Interviewer: How does a binder grip a loop crowded with acidic side chains when arginines sit right beside it? That is the problem on this ketosteroid isomerase homolog.

The target: MNDERVIADLHERWVFGWDRREGDEPFDFRRVFGEFYDFGSPDVRLYDDFDPEHRVATSAAAYGEIWTPAFQEMISAHHAVDDGPHVLVSGDLAASTLRFVARIATPDGVTDIRTTTSLVWRRTPDGWRIVREHNSTQSLPSGEFDGRFGEDRQDSGPVSAG

The starting minibinder, with two helices: SRKRREALRRFLRELRYWTLRFIEAFRGFPQRERDFDRRMGGPTPESLAYFRAQTAEYRAWGIRQRRRALARFLRAWAAA

The two are predicted to dock like this:
């Protein structure tokens, strides 16, 4: 598999890695995202404008601390790729851009979002790892992307199993 | 009544399900944390704080799911 396909697969798995159904185990940043980030690197810059404080994390651990409270509040999250991934590879660095839509449920309600994500990956002995991240999110009008999240319609967990 | 017996059977199945889910999670989670710390050269204060916080989340999750099952049972029992 060439590097472009490896990066594309990684970015897609990064998007779907936080799919969530009601009753799932607590969010665990290391379990969900551990393969994607270089936790040992002092040279990361990780940003998501969905953070109301607009913080730039300089370590993967700090980034996980920023997002863990919000992810623990999610009842469900379902994703679909809207565009990309679009990948450029040069030696031991790669860049990928992807746009996804997501439906996120919390106790406060359901929100549909569209996020454009740009990641920079560095090759390490253990694989490619994110070293730069920039995400921009917009809220979507209710219902515009109905049907895009249908693969997770089946009941799972105890309610349907009885 | 028949409906109350069904509600009780469903409740017992849900309790078993969530108890087994909790046991399985607590079999895996601590090992993943030890493996992570080993890869990073040993535990740090941040790594230990992460472990404590995640342990608390798993415990709260187990309690919350069992409480939800009980609430569903009580509603079904009352409605029967």
């Amino acid at each position: 598999m060439n590097d472009e396909r490896v990066i594309a697969d990684l970015h897609e798995r990064w998007v779907f890695g936080w799919d969530r159904r009601e009753g799932d185990e607590p969010f665990d940043f290391r379990r969900v995202f551990g393969e994607f980030y270089d936790f040992g690197s002092p040279d990361v810059r990780l940003y998501d404008d969905f953070d109301p404080e607009h913080r730039v994390a300089t370590s993967a651990a700090a980034y996980g601390e920023i997002w863990t409270p919000a992810f623990q509040e999610m009842i469900s999250a379902h994703h679909a790729v809207d565009d990309g991934p679009h990948v450029l590879v040069s030696g031991d660095l790669a860049a990928s851009t992807l746009r996804f839509v997501a439906r996120i449920a919390t106790p406060d309600g359901v929100t549909d979002i569209r996020t454009t994500t740009s990641l920079v990956w560095r090759r390490t002995p253990d694989g490619w790892r994110i070293v730069r991240e920039h995400n921009s999110t917009q809220s979507l009008p209710s219902g515009e992307f109905d049907g895009r999240f249908g693969e997770d319609r089946q009941d799972s967990g105890p309610v349907s199993a009885g | 009544s028949r409906k109350r017996r069904e509600a009780l059977r469903r409740f017992l199945r849900e309790l078993r399900y969530w108890t087994l889910r909790f046991i399985e999670a607590f079999r895996g989670f601590p090992q993943r944390e030890r493996d992570f710390d080993r890869r990073m050269g040993g535990p740090t204060p941040e790594s230990l704080a992460y472990f404590r916080a995640q342990t608390a989340e798993y415990r709260a999750w187990g309690i919350r799911q069992r409480r939800r099952a009980l609430a569903r049972f009580l509603r079904a029992w009352a409605a029967a």

Designer: It has to accommodate both charges, since the target's D24, E25 and D28 lead straight into R30 and R31. All structures and outcomes here are computed, not measured, with each effect judged at the predicted interface.

Interviewer: With the start as our reference, does R10M+F29W strengthen binding?

Designer: No, predicted binding weakens. In the first helix, M10 gains contact with target V159, while W29, like the phenylalanine, only grazes target D28. These contacts don't explain the loss.

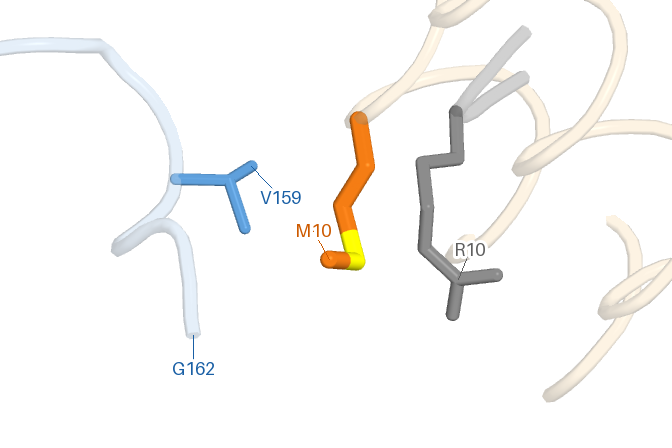
R10M near target V159 and G162, with the old side chain gray, the new one orange and target residues blue. Here and below, any dashes link polar atoms that lie close in one sampled model; only those that persist from model to model count as bonds in the text.

Interviewer: Is R10N+E14Q+R21N a worse binder than the reference?

Designer: Yes, far worse in prediction, with no reliable placement. Binder R10 and E14 have no stable contacts to lose, and R21 only skims target G23, D24 and E25. Removing positive charge near that acidic loop may contribute.

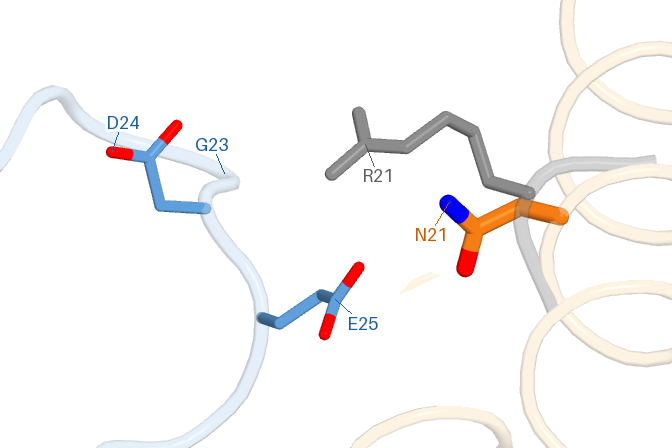
R21N overlaid on the earlier pose, beside target G23, D24 and E25.

Interviewer: Can I order F36K+Y50H without risking binding?

Designer: No, binding is expected to drop. Binder F36 rests against target R30 and F39, whereas lysine hardly reaches R30, a like charge. In the second helix, H50 keeps the tyrosine's hydrogen bond to target D28 but loses those to the backbone of F29 and R30.

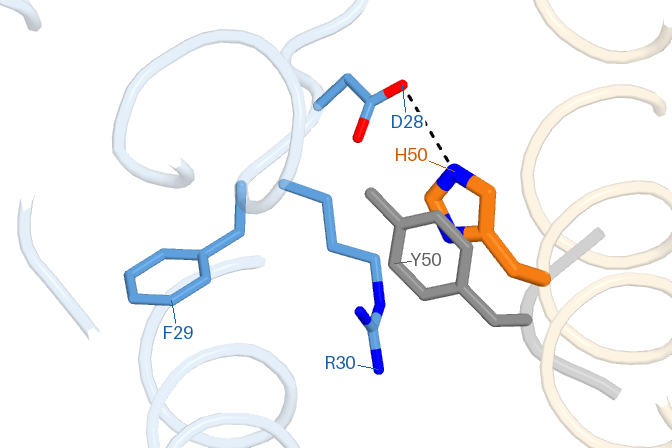
Y50H with target D28, F29 and R30.

Interviewer: What would you estimate for F36M+D37R?

Designer: It likely impairs binding severely, and the pose is uncertain. The ring against target R30 and F39 disappears, and an acid near R30 turns positive. Either could be responsible.

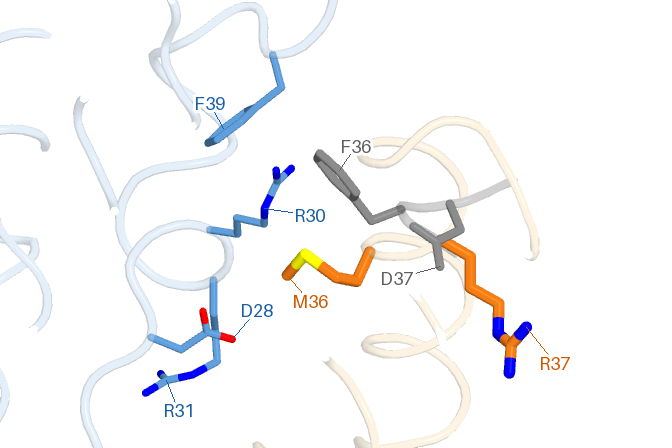
F36M+D37R with target D28, R30, R31 and F39.

Interviewer: Does F29K+F36H+W61S bind more strongly?

Designer: No, modelled binding is much weaker, without a dependable pose. Binder W61 lies over target D24, E25 and P26 and hydrogen-bonds to the backbone of G23 and D24. Serine cannot span that surface, though the other mutations may share the blame.

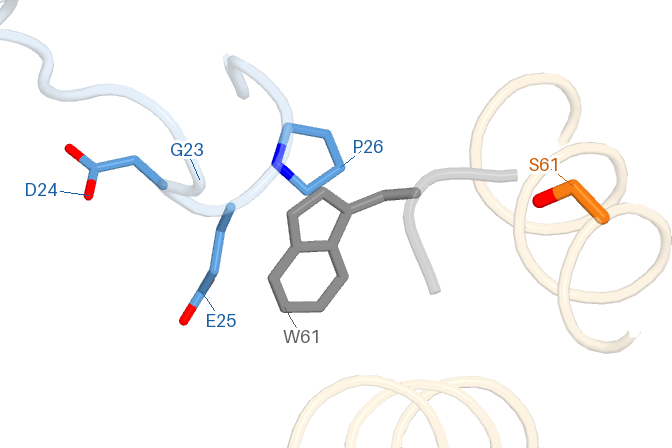
W61S overlaid on the earlier pose, beside target G23, D24, E25 and P26.

Interviewer: Is R21E+R72Q worse than the reference?

Designer: Yes, it is predicted to be far worse and finds no convincing pose. Binder R72 has no lasting contact, so I suspect the new glutamate near target D24 and E25.

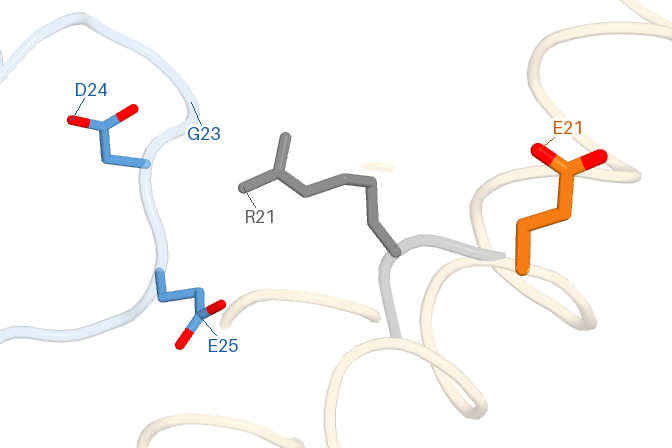
R21E overlaid on the earlier pose, beside target G23, D24 and E25.

Interviewer: Could I order F29L without losing binding?

Designer: Yes, predicted binding improves, making this the reference. Leucine gives up the ring's faint touch on target D28, and binder E33 no longer sits close to that acid. Less repulsion may explain the gain.

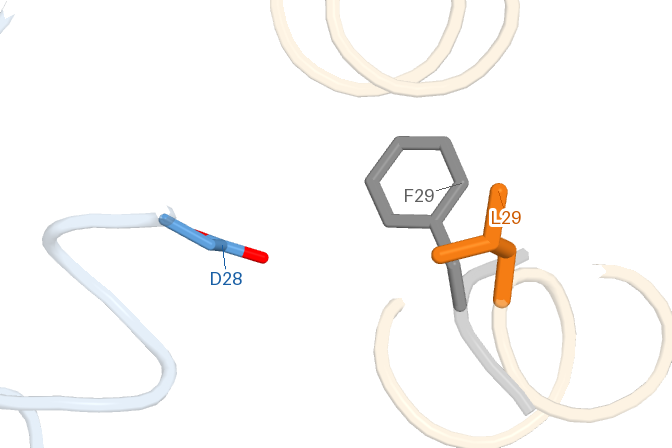
F29L near target D28.

Interviewer: Estimate the effect of E14R+R21E+Y58Q.

Designer: Binding likely suffers greatly, with no trustworthy pose. Binder Y58 hydrogen-bonds to target E25 and covers E25 and P26, which glutamine would struggle to match. Position 21 also turns acidic again, so the causes are entangled.

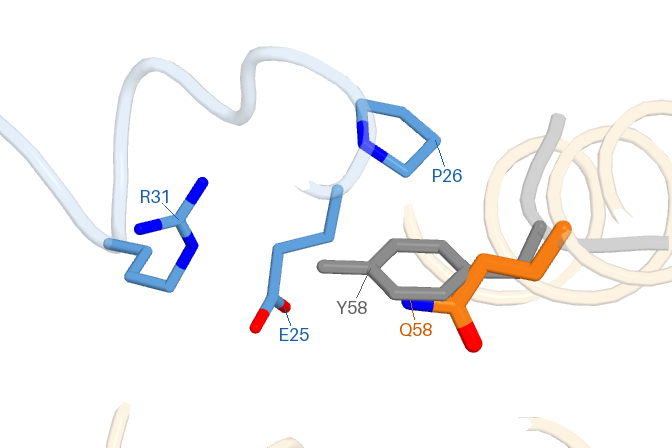
Y58Q overlaid on the earlier pose, with target E25, P26 and R31.

Interviewer: Does P30L+F36Y+R68M bring stronger binding?

Designer: Yes, computed binding strengthens, and this becomes the reference. Y36 keeps the ring against target R30 and F39, and binder E46 gains a salt bridge to R30. L30 and M68 make no stable contact, although replacing proline may steady the helix. No mutation can claim the gain alone.

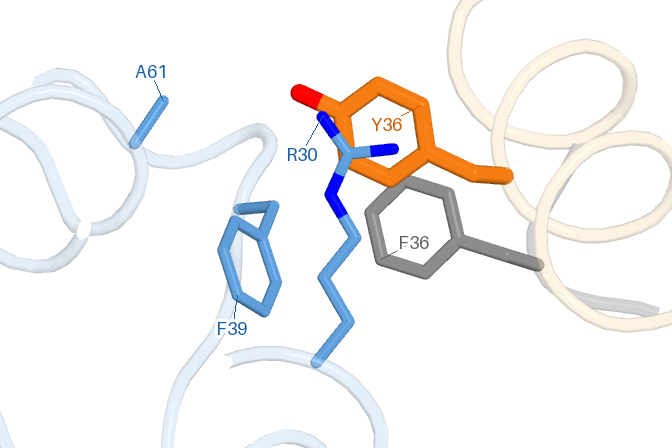
F36Y with target R30, F39 and A61.

Interviewer: Is R32H a poorer binder?

Designer: Yes, the prediction is worse. Histidine lies against target R30 and R31 but loses the arginine's salt bridge to D28, and binder Y50 loses its backbone hydrogen bonds. New contacts elsewhere, including binder R21 pairing with target D24, apparently don't compensate.

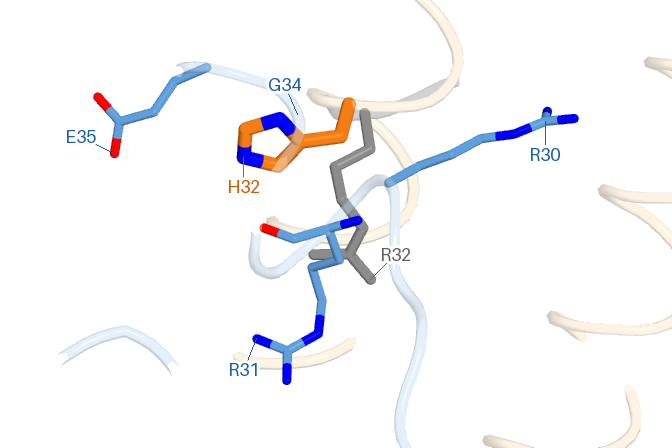
R32H with the old binder overlaid on the new pose, showing target R30, R31, G34 and E35.

Interviewer: Can I safely order L20R+Y36F+M68R?

Designer: No, expect binding to drop. Neither new arginine settles on the target, F36 only brushes target R30 and F39, and binder E33 loses its salt bridge to R30. Tyrosine may seat better here, but that change isn't isolated.

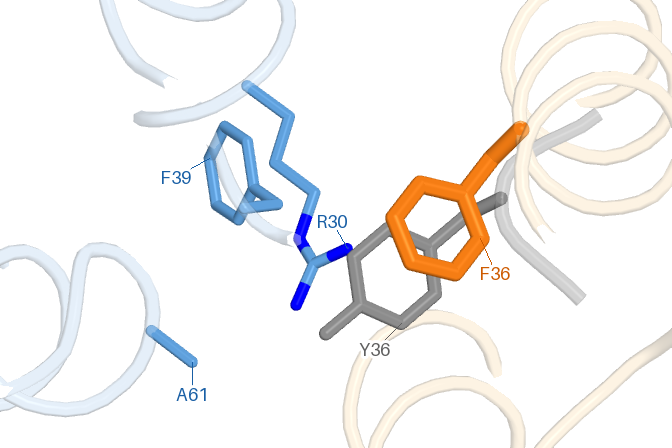
Y36F with target R30, F39 and A61.

Interviewer: What is your estimate for R32K?

Designer: It likely impairs binding sharply, leaving the pose in doubt. Lysine keeps the charge, so I infer that arginine's reach and flat guanidinium group matter for pairing with target D28 while lying against R31.

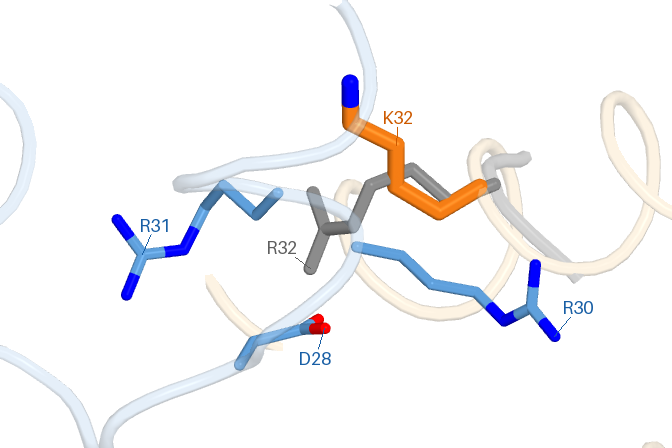
R32K with target D28, R30 and R31.

Interviewer: Does R32Q+Y58W strengthen binding?

Designer: No, predicted binding falls steeply, and no clear pose emerges. Glutamine cannot form a salt bridge to target D28, and tryptophan lacks the tyrosine hydroxyl available to target E25.

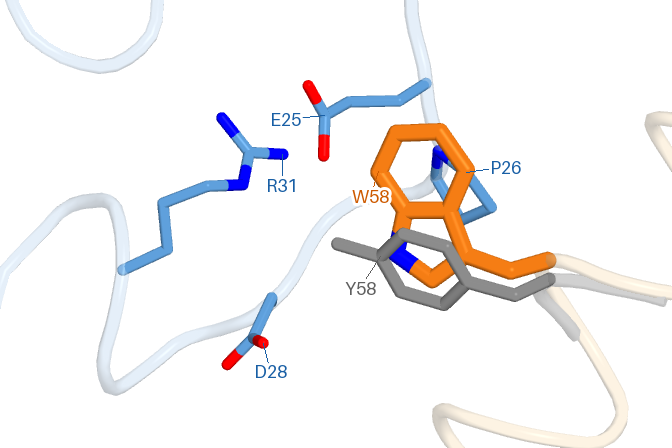
Y58W overlaid on the earlier pose, with target E25, P26, D28 and R31.

Interviewer: Is R32E+Q54K+R72L worse than the reference?

Designer: Yes, far worse as modelled. E32 pairs with target R30 instead of D28. K54 takes over D28 but loses the glutamine's hydrogen bonds to target Q72 and the F27 backbone, while L72 stays unengaged. The binder shifts, and its Y36 leaves target R30 and F39. Rearranged salt bridges apparently cannot replace the original fit.

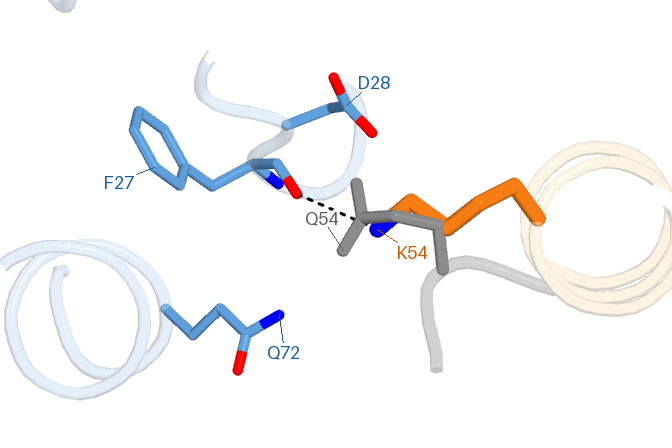
Q54K with target F27, D28 and Q72.

Interviewer: Can I order E14D+L29F without losing binding?

Designer: Yes, binding is predicted to improve, so this becomes the reference. The shorter D14 rests on target P158, binder Y58 adds a hydrogen bond to target D28, and binder E46 meets target A61. The restored F29 only grazes D28, so leucine's earlier advantage may depend on its surroundings, or D14 may outweigh its loss.

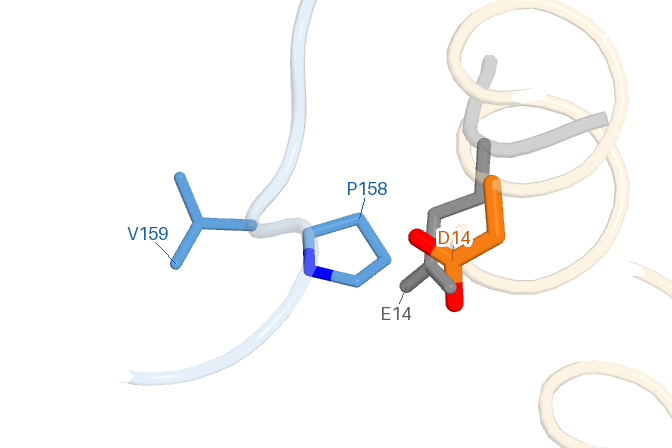
E14D with target P158 and V159.

Interviewer: Estimate what R10Y does.

Designer: It likely maintains binding, and the reference stays. Tyrosine reaches target A161 where arginine has no firm contact, but touching this tail seems to add little.

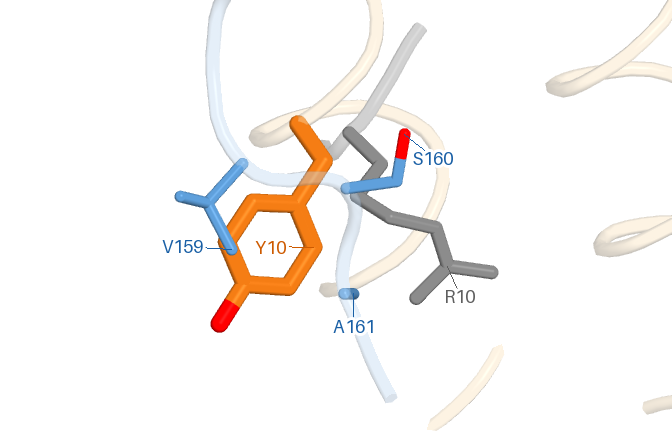
R10Y with target V159, S160 and A161.

Interviewer: Does R21Y+Y50A bind more strongly?

Designer: No, computed binding is far weaker, and the placement is unreliable. Alanine cannot supply Y50's hydrogen bonds to target D28 and the backbone of F29 and R30. The binder also loses a positive charge near the acidic loop.

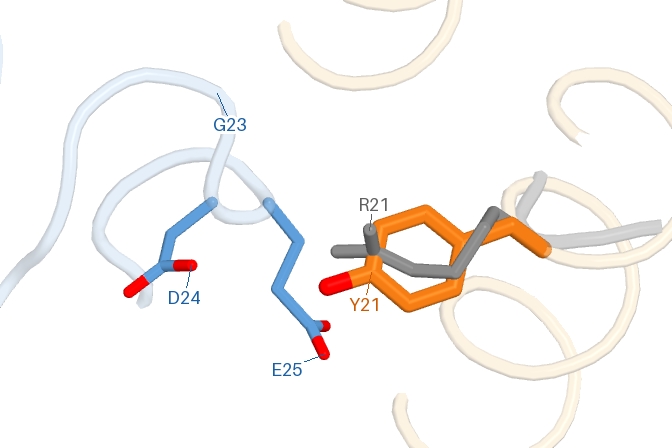
R21Y overlaid on the earlier pose, beside target G23, D24 and E25.

Interviewer: Which design comes out best overall?

Designer: The one carrying E14D+P30L+F36Y+R68M, with position 29 back at phenylalanine. It is predicted to bind far better than the start, with a confidently modelled interface.

Its sequence: SRKRREALRRFLRDLRYWTLRFIEAFRGFLQRERDYDRRMGGPTPESLAYFRAQTAEYRAWGIRQRRMALARFLRAWAAA

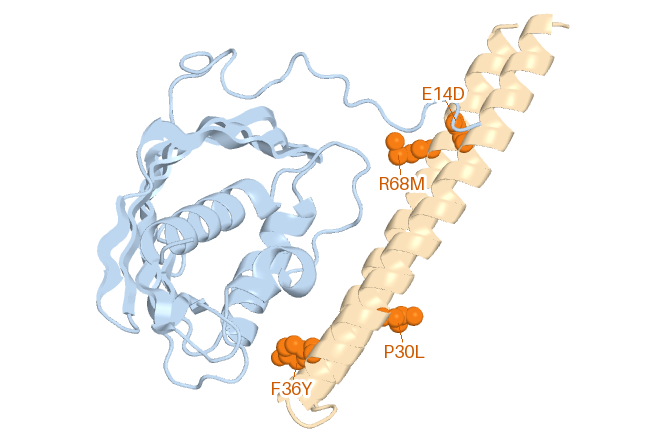
The final complex, with the target pale blue, the binder pale orange and side chains that differ from the start as orange spheres.

Interviewer: So what does this target want from a binder?

Designer: The predictions favor arginine at binder position 32, paired with target D28. That is the clearest lesson, since histidine and lysine each fare worse on their own. They also favor an aromatic ring at 36, tyrosine in the best design, against target R30 and F39, with binder E33 and E46 pairing with R30.

Along the second helix, the favored arrangement uses Y50, Q54 and W61 to hydrogen-bond to the target's backbone, and Y58 to engage target E25 and D28. On the first, D14, Y17 and W18 gather around target P158. Support for these individual choices is softer, coming from contacts or combined mutations.

The predictions argue against shrinking the interface aromatics, rearranging the charges around target D28, or counting on extra contact with the target's tail. They also caution against replacing binder R21 beside the acidic loop, since every mutant that does so fares far worse, though always with other changes.